Interviewer: The target is the ATPase dynein-related AAA domain-containing protein from the Terrabacteria group, possibly just one domain of it, and the binder is a nanobody. Residues are numbered straight along each chain.

Target sequence: MGGVPVLLWGDPGIGKSSLMRAVANARQARAEIVIGSVREPGDFAGLPLRTEQGMVMLPPRWATDLKPDDLLGLDEITTAPPAVQAALLGVVLDRKVGDHELPDGVQIVAAANPRACPEGGP

Starting nanobody: QVQLVESGGGLVQAGGSLRLSCAASESLSNIDFIGWFRQAPGPEREFVATILLAGGITYYRNSVKGRFTISRDNAKNTVYLQMNNMKPEDTAVYYCAAFNLADLIRQELLKYWGQGTQVTVSS

In silico complex, binder last:
């Protein structure tokens, strides 16, 4: 069951991170919020590290710190650079960050802004 | 409105190969990915592969990695899915879709689908 992503849609500045935390609180779950617009592709696809056994894609600490049934909030995903959005495919489609699989029951909640107007102009 | 036209489906023996094409009818504004989903008997379409239109980064369902390759025509909005070493489990109606990341998170929001093309893999 768990793991069906939920999308929160709204304009900039409406406090979507606060909404994500409220959702987590209502579910009695811990929230980890990751903001796509300030992240690098490696923050989601992992960073390559050469080992004795070959190349591995090292996950970031925020991913390895996730516990079962935590809420993972992905904020500002539509304003993220295209390469970051592509790296997010693994998280959304396969529940993986680098080579790290998300714990069972982690709920993905994403937040997006409409693309048409950055601030309220035409 | 964006129209997606699939072609290339058919019958193939296990271990064989097939190439699907997806042509877009016009420029794709507010679309970042073109990709393939498939539906075997059952309620849901499952993701197969996608390509980022800007820069060509690809992503694959784990079960098709190494067997399927998605690519894009340099000159046009045409995307190909080369399916090698096909297995009976690959039998499905294959749909082309055009989307951005937000649409993918809520699959119920994907609006731009092709008509579907049947792929059948016989033993």
């Amino acid at each position: 069951m768990g793991g069906v992503p939920v999308l929160l849609w709204g304009d900039p500045g409406i406090g979507k991170s606060s909404l994500m935390r409220a959702v987590a609180n209502a579910r009695q779950a811990r929230a980890e919020i990751v903001i796509g617009s300030v992240r690098e592709p490696g923050d989601f696809a992992g960073l390559p590290l050469r080992t004795e056994q070959g190349m591995v894609m090292l996950p970031p600490r925020w991913a390895t710190d996730l516990k079962p049934d935590d809420l993972l909030g992905l904020d500002e995903i539509t304003t993220a650079p295209p390469a970051v959005q592509a790296a997010l495919l693994g998280v959304v489609l396969d529940r993986k960050v680098g080579d790290h699989e998300l714990p069972d029951g982690v709920q993905i909640v994403a937040a997006a802004n409409p693309r048409a107007c950055p601030e309220g102009g035409p | 409105q964006v129209q997606l036209v699939e072609s290339g489906g058919g019958l193939v023996q296990a271990g064989g190969s097939l190439r699907l094409s997806c042509a877009a009818s016009e420029s794709l504004s507010n679309i970042d990915f073109i990709g393939w989903f498939r539906q075997a008997p059952g309620p849901e379409r499952e993701f197969v592969a996608t390509i980022l239109l800007a820069g060509g980064i690809t992503y694959y369902r784990n079960s098709v990695k190494g067997r399927f390759t998605i690519s894009r025509d340099n000159a046009k909005n045409t995307v190909y899915l080369q399916m090698n070493n096909m297995k009976p489990e690959d039998t499905a109606v294959y749909y082309c879709a055009a989307f951005n990341l937000a649409d993918l998170i809520r699959q119920e929001l994907l609006k731009y689908w092709g008509q579907g093309t049947q792929v059948t893999v016989s033993s």

The structures and the verdicts on binding are all computed; no laboratory affinity measurement stands behind any of them. Is Y59V an upgrade?

Designer: No, a predicted downgrade. Tyr59 sits in CDR2, the nanobody's second binding loop. In the starting design it lies against the target's Leu89, Gly90, Leu93 and Asp94, and also hydrogen-bonds to Asp94. With Val59 the model settles on no reliable placement, so no new contacts can be read. Probably the smaller side chain, with no polar group, can't replace both the packing and the hydrogen bond. The starting design remains the incumbent.

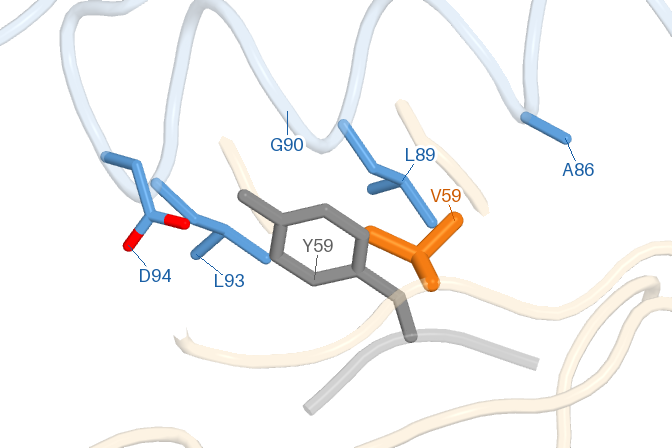
Y59V, with the old side chain in gray, the new one in orange and the target's residues, including Leu89, Leu93 and Asp94, in blue. The close-ups each come from a single predicted structure, whose polar contacts are dashed; the text goes by what most predictions agree on, which may be fewer bonds.

Interviewer: Next is I31L, in CDR1. I'd appreciate your view: does it make the binder stick better to the target?

Designer: No, binding is predicted to stay roughly where it was. Ile31 only grazes the target's Arg115, and Leu31 has no lasting contact at all. The two side chains are also equally greasy and the same size, so a small effect is no surprise. The candidate isn't carried forward.

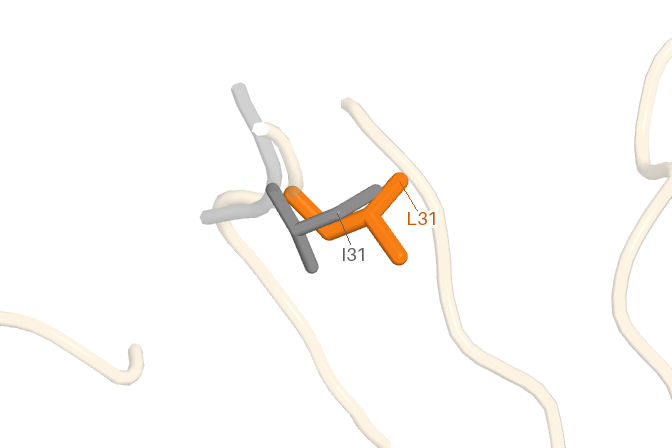
I31L, with no target residue close enough to be drawn.

Interviewer: Is the I105E variant worth pursuing for binding?

Designer: No, it is predicted to bind worse. Ile105, in the long CDR3 loop, rests on the target's Pro5, Val92 and Ala110, all nonpolar. Glu105 gets no trustworthy pose. The likely trouble is a negative charge placed where the surroundings are greasy. The incumbent keeps Ile105.

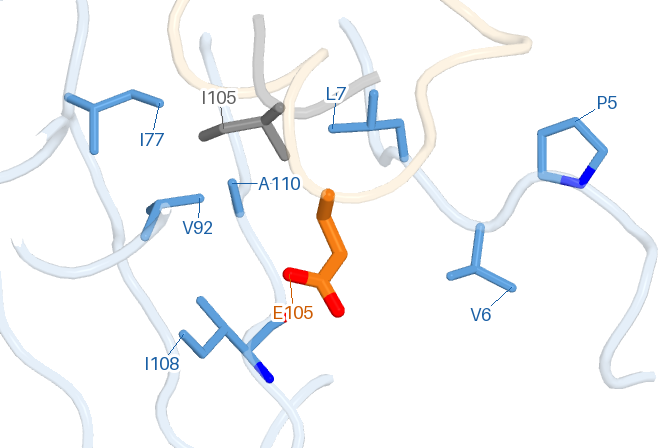
I105E beside the target's Pro5, Val92 and Ala110.

Interviewer: Staying in CDR3, is D103E an upgrade?

Designer: Yes, a predicted upgrade, and it becomes the incumbent. Asp103 has no steady contact with the target, whereas Glu103 forms a salt bridge with the target's Arg115. The binder's Asp32 gives up its own salt bridge to that same arginine, so this is an exchange of partners, not an extra bond. Glu carries the same charge on a longer side chain, which may be what lets position 103 reach.

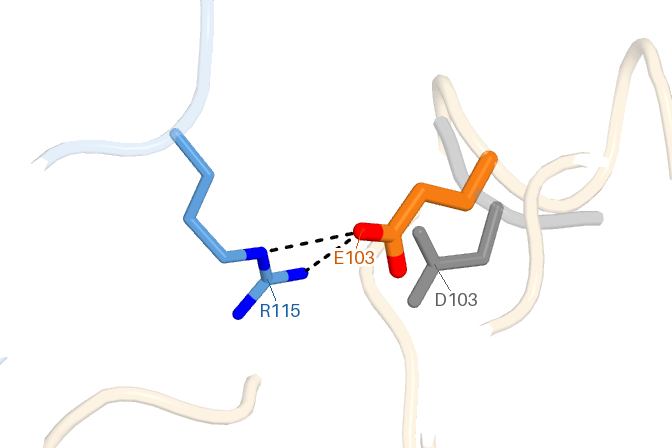
D103E and the target's Arg115.

Interviewer: Now two edits together, I57L in CDR2 and L101Y in CDR3. Do they make the binder stick better?

Designer: No, the pair is predicted to make binding far worse. Before the change, Ile57 packs on the target's Ala86, and Leu101 on Ile77, Gln85 and Leu88. Afterwards neither new residue has a dependable position. Tyr101 may be too bulky for the space Leu101 fills, but the edits arrive together, so the blame can't be divided. Neither is kept.

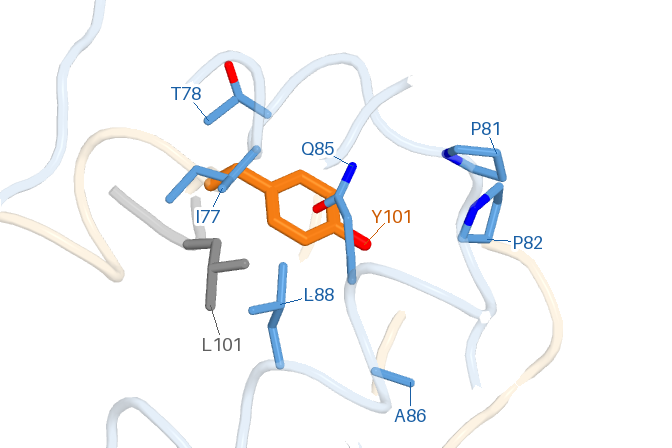
L101Y laid onto the earlier design's pose, near the target's Ile77, Gln85 and Leu88.

Interviewer: Back to position 59. Is Y59K worth pursuing for binding?

Designer: No, it is predicted to bind worse. Lys59 still packs on the target's Leu89 and Leu93, and it swaps the hydrogen bond to Asp94 for a salt bridge. It loses the contact with Gly90. So gaining a charge pair doesn't make up for losing Tyr59, perhaps because the flexible lysine lacks the broad aromatic face. Tyr59 stays in the incumbent.

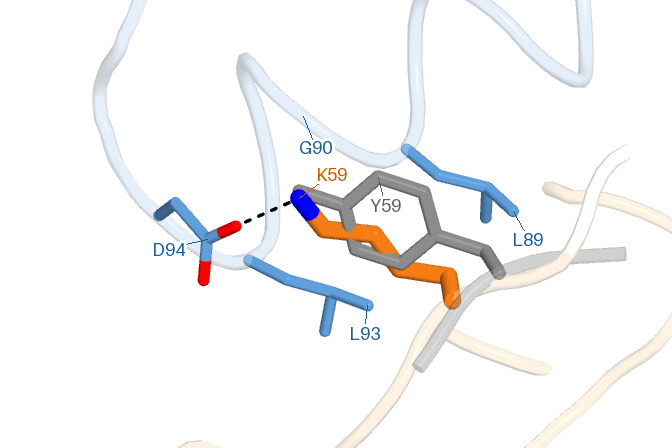
Y59K with the target's Leu89, Gly90, Leu93 and Asp94.

Interviewer: Is L101I an upgrade?

Designer: Yes, it is predicted to be one, and Ile101 joins Glu103 in the incumbent. Leu101 touches the target's Ile77, Gln85 and Leu88; Ile101 keeps all three and adds Val92. The two residues are the same size and equally nonpolar, so the gain probably comes from shape, with the branched isoleucine fitting this greasy spot a little better.

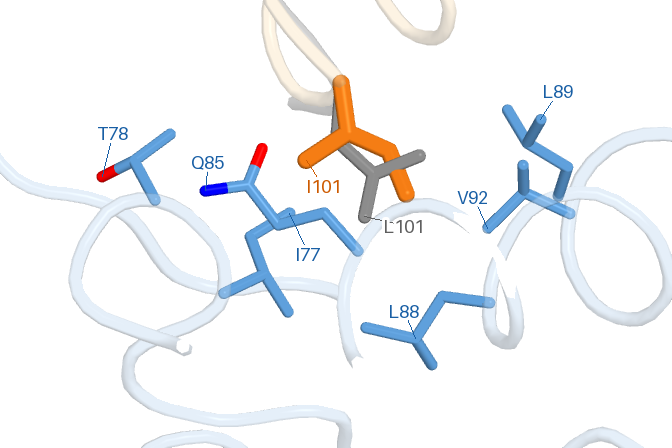
L101I among the target's Ile77, Gln85, Leu88 and Val92.

Interviewer: The next candidate pairs L104I with R106Y, both in CDR3. Does it improve binding?

Designer: No, the prediction is that binding gets worse. Ile104 keeps the target's Leu93 and adds Leu89. Tyr106 packs on Val6, Leu7 and Ala110, but the hydrogen bond from the Arg106 side chain to the backbone of Leu7 is gone. Nearby, Ala102 also lets go of Leu7. The lost hydrogen bond may matter more than the added packing, though the pair doesn't show which edit does the harm. The incumbent is unchanged.

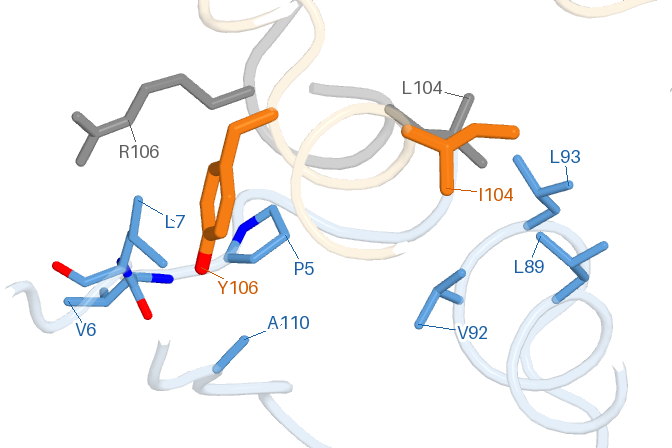
L104I and R106Y near the target's Val6, Leu7, Leu89 and Leu93.

Interviewer: Is the variant with A54G and A102L worth pursuing for binding?

Designer: No, it is predicted to bind far worse. Ala54, in CDR2, touches the target's Pro82, and Gly54 has no steady contact. In CDR3, Ala102 packs on Leu7; Leu102 moves to Ile77, Thr78 and Ala112 instead, and Arg106 loses its hydrogen bond to the backbone of Leu7. Perhaps the larger Leu102 crowds its neighbors, but the two edits can't be separated. Both alanines stay.

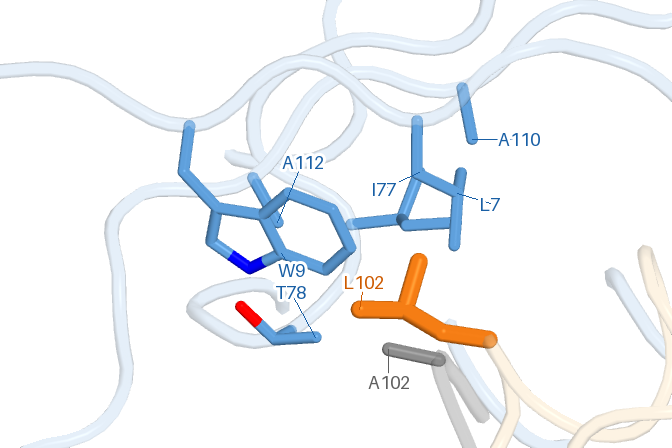
A102L with the target's Leu7, Ile77, Thr78 and Ala112.

Interviewer: Are I57Y and K111P, taken together, an upgrade?

Designer: Yes, a predicted upgrade, and both edits go into the incumbent. Tyr57 keeps the target's Ala86 and adds Leu89. Pro111, near the end of CDR3, packs on Arg115, where Lys111 has no steady contact. There are losses too: Phe33 leaves Ala86, Ala102 leaves Leu7, and Arg106 drops its hydrogen bond. One plausible factor is that the lysine's positive charge no longer sits near the positive Arg115, but the credit belongs to the pair.

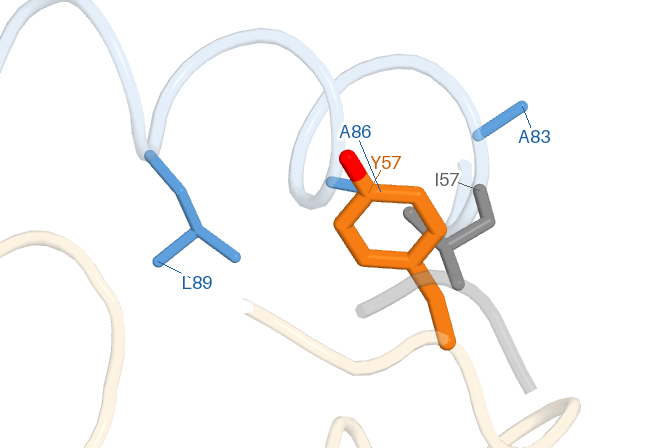
I57Y beside the target's Ala83, Ala86 and Leu89.

Interviewer: I101L and I105L come together next. Do they make the binder stick better?

Designer: No, they are predicted to make binding far worse. In the incumbent, Ile101 reaches the target's Ile77, Thr78, Gln85, Leu88, Leu89 and Val92, while Ile105 holds Pro5, Val92 and Ala110. With two leucines, the model offers no pose to rely on at either site. Size and greasiness are unchanged, so side-chain shape is the likely issue, though the pair leaves open which site suffers more. Both isoleucines remain.

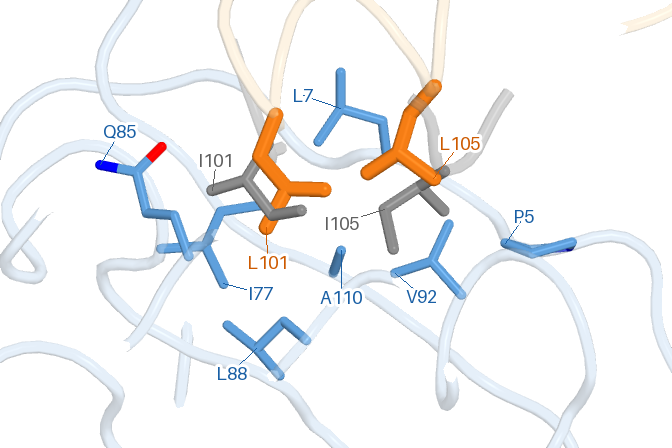
I101L and I105L among the target's Pro5, Ile77, Leu88, Val92 and Ala110.

Interviewer: Is the variant carrying I31L and Y57E worth pursuing for binding?

Designer: No, it is predicted to bind far worse. Ile31 does little at the interface, and I31L alone came out about even earlier. Tyr57, by contrast, packs on the target's Ala86 and Leu89, and Glu57 has no confident placement. Suspicion therefore falls on putting a charge against nonpolar residues, although this background differs from the earlier one. The incumbent keeps Ile31 and Tyr57.

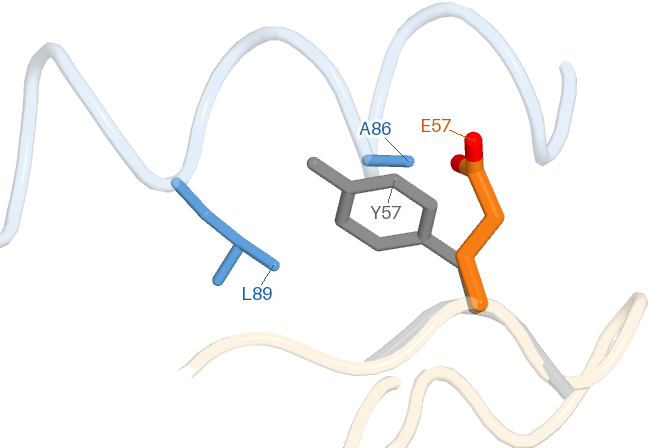
Y57E laid onto the earlier design's pose, near the target's Ala86 and Leu89.

Interviewer: Two CDR1 edits now, N30I and D32N. An upgrade?

Designer: Yes, a predicted upgrade, and both are carried forward. Position 30 hydrogen-bonds to the target's Arg115 through its backbone, and Ile30 keeps that bond. Asp32 merely brushes Thr78 and Gln85, whereas Asn32 hydrogen-bonds to Gln85. Ala102 also gains contact with Ala112. A neutral, polar Asn may suit the neutral Gln85 better than a charged Asp, but the two edits share the credit.

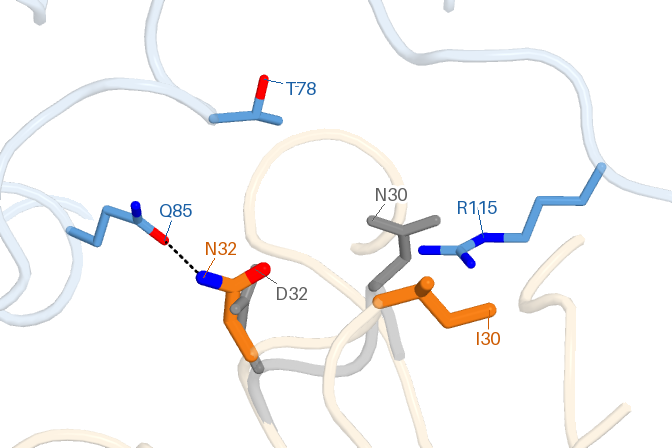
N30I and D32N with the target's Thr78, Gln85 and Arg115.

Interviewer: What about Y57L with I101A? Does the pair improve binding?

Designer: No, binding is predicted to become far worse. Tyr57 now packs on the target's Ala83 and Ala86, and Ile101 on Ile77, Thr78, Gln85, Leu88 and Leu89. Neither replacement is placed with confidence. Ala101 is much smaller, so it probably leaves that greasy site underfilled, but Leu57 may share the blame. The incumbent stands.

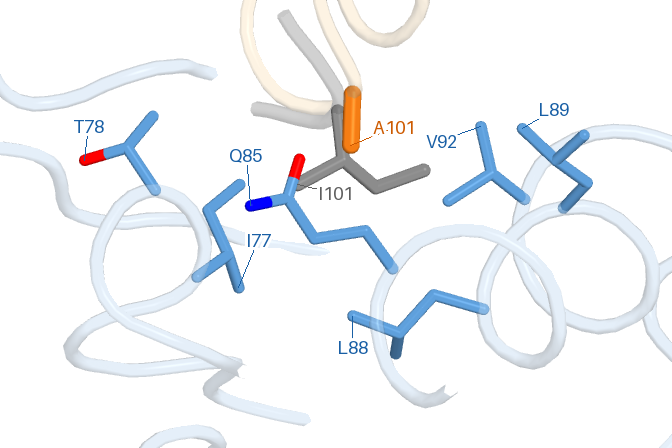
I101A among the target's Ile77, Gln85, Leu88 and Leu89.

Interviewer: Is the candidate with Y59V and I101W worth pursuing for binding?

Designer: No, it is predicted to bind far worse. Y59V already lost ground alone in the starting design, and here it again puts at risk the packing and the hydrogen bond to the target's Asp94. Trp101 replaces an isoleucine that touches five target residues, and it is probably too large for the space. Neither new side chain gets a reliable pose, so their shares of the damage stay unknown. Tyr59 and Ile101 remain.

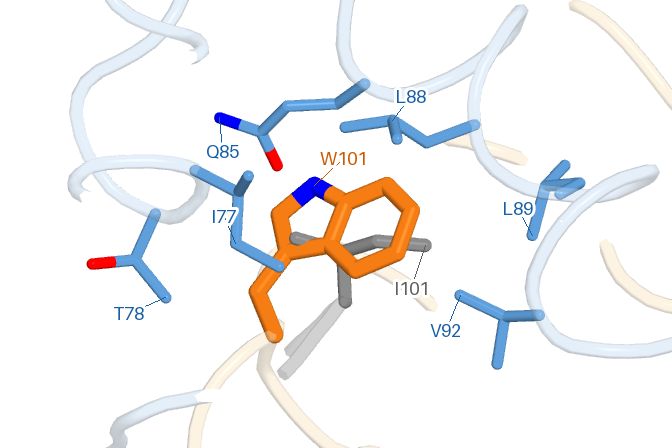
I101W laid onto the earlier design's pose, near the target's Ile77, Thr78, Leu88 and Leu89.

Interviewer: Is I105G plus R106Y an upgrade?

Designer: No, a large predicted downgrade. Ile105 packs on the target's Pro5, Val92 and Ala110, while Gly105 just skims Val92. Tyr106 keeps Pro5, adds Val6, and its side chain hydrogen-bonds to the backbone of Ile108. Even so, the whole pose shifts. Glycine has no side chain to fill the greasy site, which is a likely cause, though R106Y can't be cleared. Neither edit is kept.

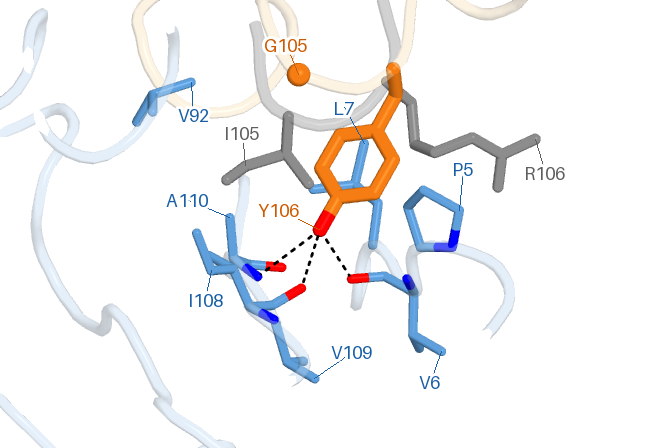
I105G and R106Y with the target's Pro5, Val6, Val92 and Ile108.

Interviewer: Next, N100D with I101L. Do they make the binder stick better?

Designer: No, they are predicted to make binding far worse. Asp100 trades contact with the target's Thr78 for a salt bridge to Arg115. Leu101 keeps Ile77, Gln85 and Leu88 but loses Thr78 and Leu89. Ala102 lets go of Ile77 and Ala112, and Pro111 of Arg115. The new charge pair seems not to repay the lost packing, and the edits can't be judged separately. The incumbent holds.

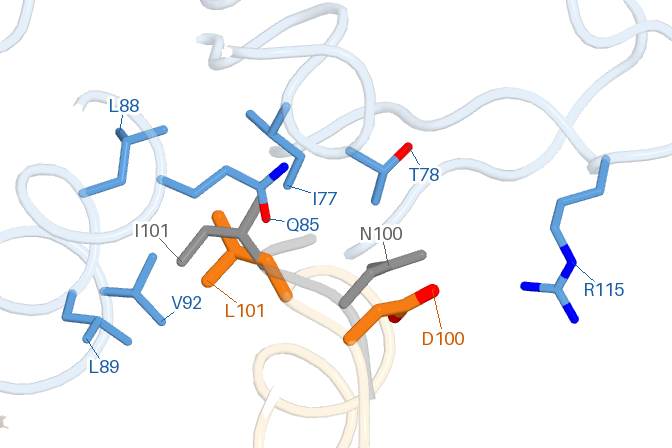
N100D and I101L with the target's Thr78, Leu88, Leu89 and Arg115.

Interviewer: And I101Q, on its own: worth pursuing for binding?

Designer: No, it is predicted to bind far worse. Gln101 still packs on the target's Ile77, and its side chain hydrogen-bonds to the backbone of Gln85 and Leu88. Gone is the packing on Thr78, Gln85, Leu88 and Leu89. A polar side chain is probably a poor substitute in so greasy a spot, even with new hydrogen bonds. Ile101 stays.

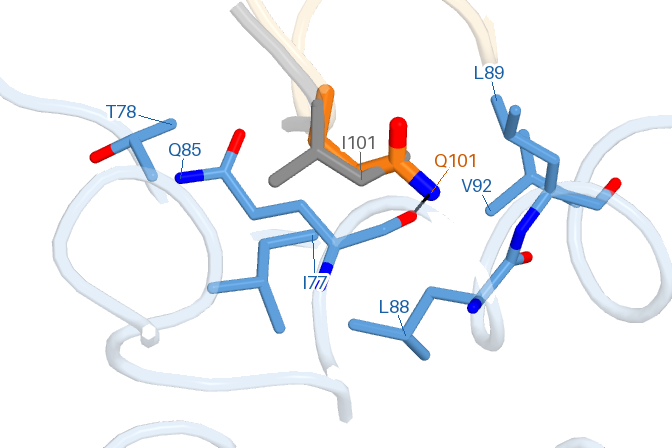
I101Q with the target's Ile77, Gln85, Leu88 and Leu89.

Interviewer: So which design finishes as the best?

Designer: The incumbent from the N30I and D32N candidate. It carries N30I, D32N, I57Y, L101I, D103E and K111P, and is predicted to bind far better than the starting nanobody.

Final nanobody: QVQLVESGGGLVQAGGSLRLSCAASESLSIINFIGWFRQAPGPEREFVATILLAGGYTYYRNSVKGRFTISRDNAKNTVYLQMNNMKPEDTAVYYCAAFNIAELIRQELLPYWGQGTQVTVSS

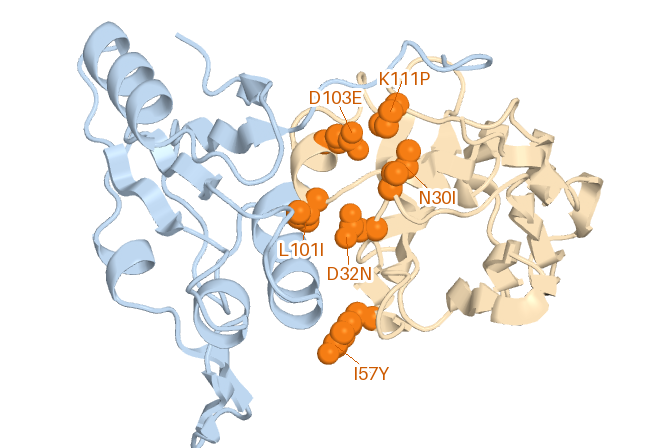
The whole final complex, with the target in pale blue, the binder in pale orange and the side chains that differ from the start as orange spheres.

Interviewer: What, then, does this target want from a binder?

Designer: Above all, the predictions favor a well-fitted greasy side chain at position 101, against the target's Ile77, Leu88 and Leu89. Isoleucine beats leucine there in a direct swap, and glutamine alone costs a great deal. Alanine, tyrosine and tryptophan also appear only in losing candidates, though always with a second edit.

Position 105 favors isoleucine too, facing the target's Pro5, Val92 and Ala110. Glutamate alone does worse; leucine and glycine fail only in company.

Position 59 calls for tyrosine, which combines packing on Leu89 and Leu93 with a hydrogen bond to Asp94. Valine and lysine each do worse alone, so neither grease nor charge by itself is enough. At 57, tyrosine belongs to a winning pair, while leucine and glutamate appear only in losing ones.

Around the target's Arg115, Glu103 is the clearest gain. Another acid isn't automatically useful, since Asp100 also forms a salt bridge there in a candidate that fares far worse. Pro111, Ile30 and Asn32 come from winning pairs, so their separate worth is unproven. Position 31 matters little when leucine replaces isoleucine.

What to avoid is giving up snug nonpolar packing for a new polar contact or charge. Changes at 54, 102, 104 and 106 are tied to losses too, but never singly, so the predictions favor leaving those residues alone without showing which of them matters most.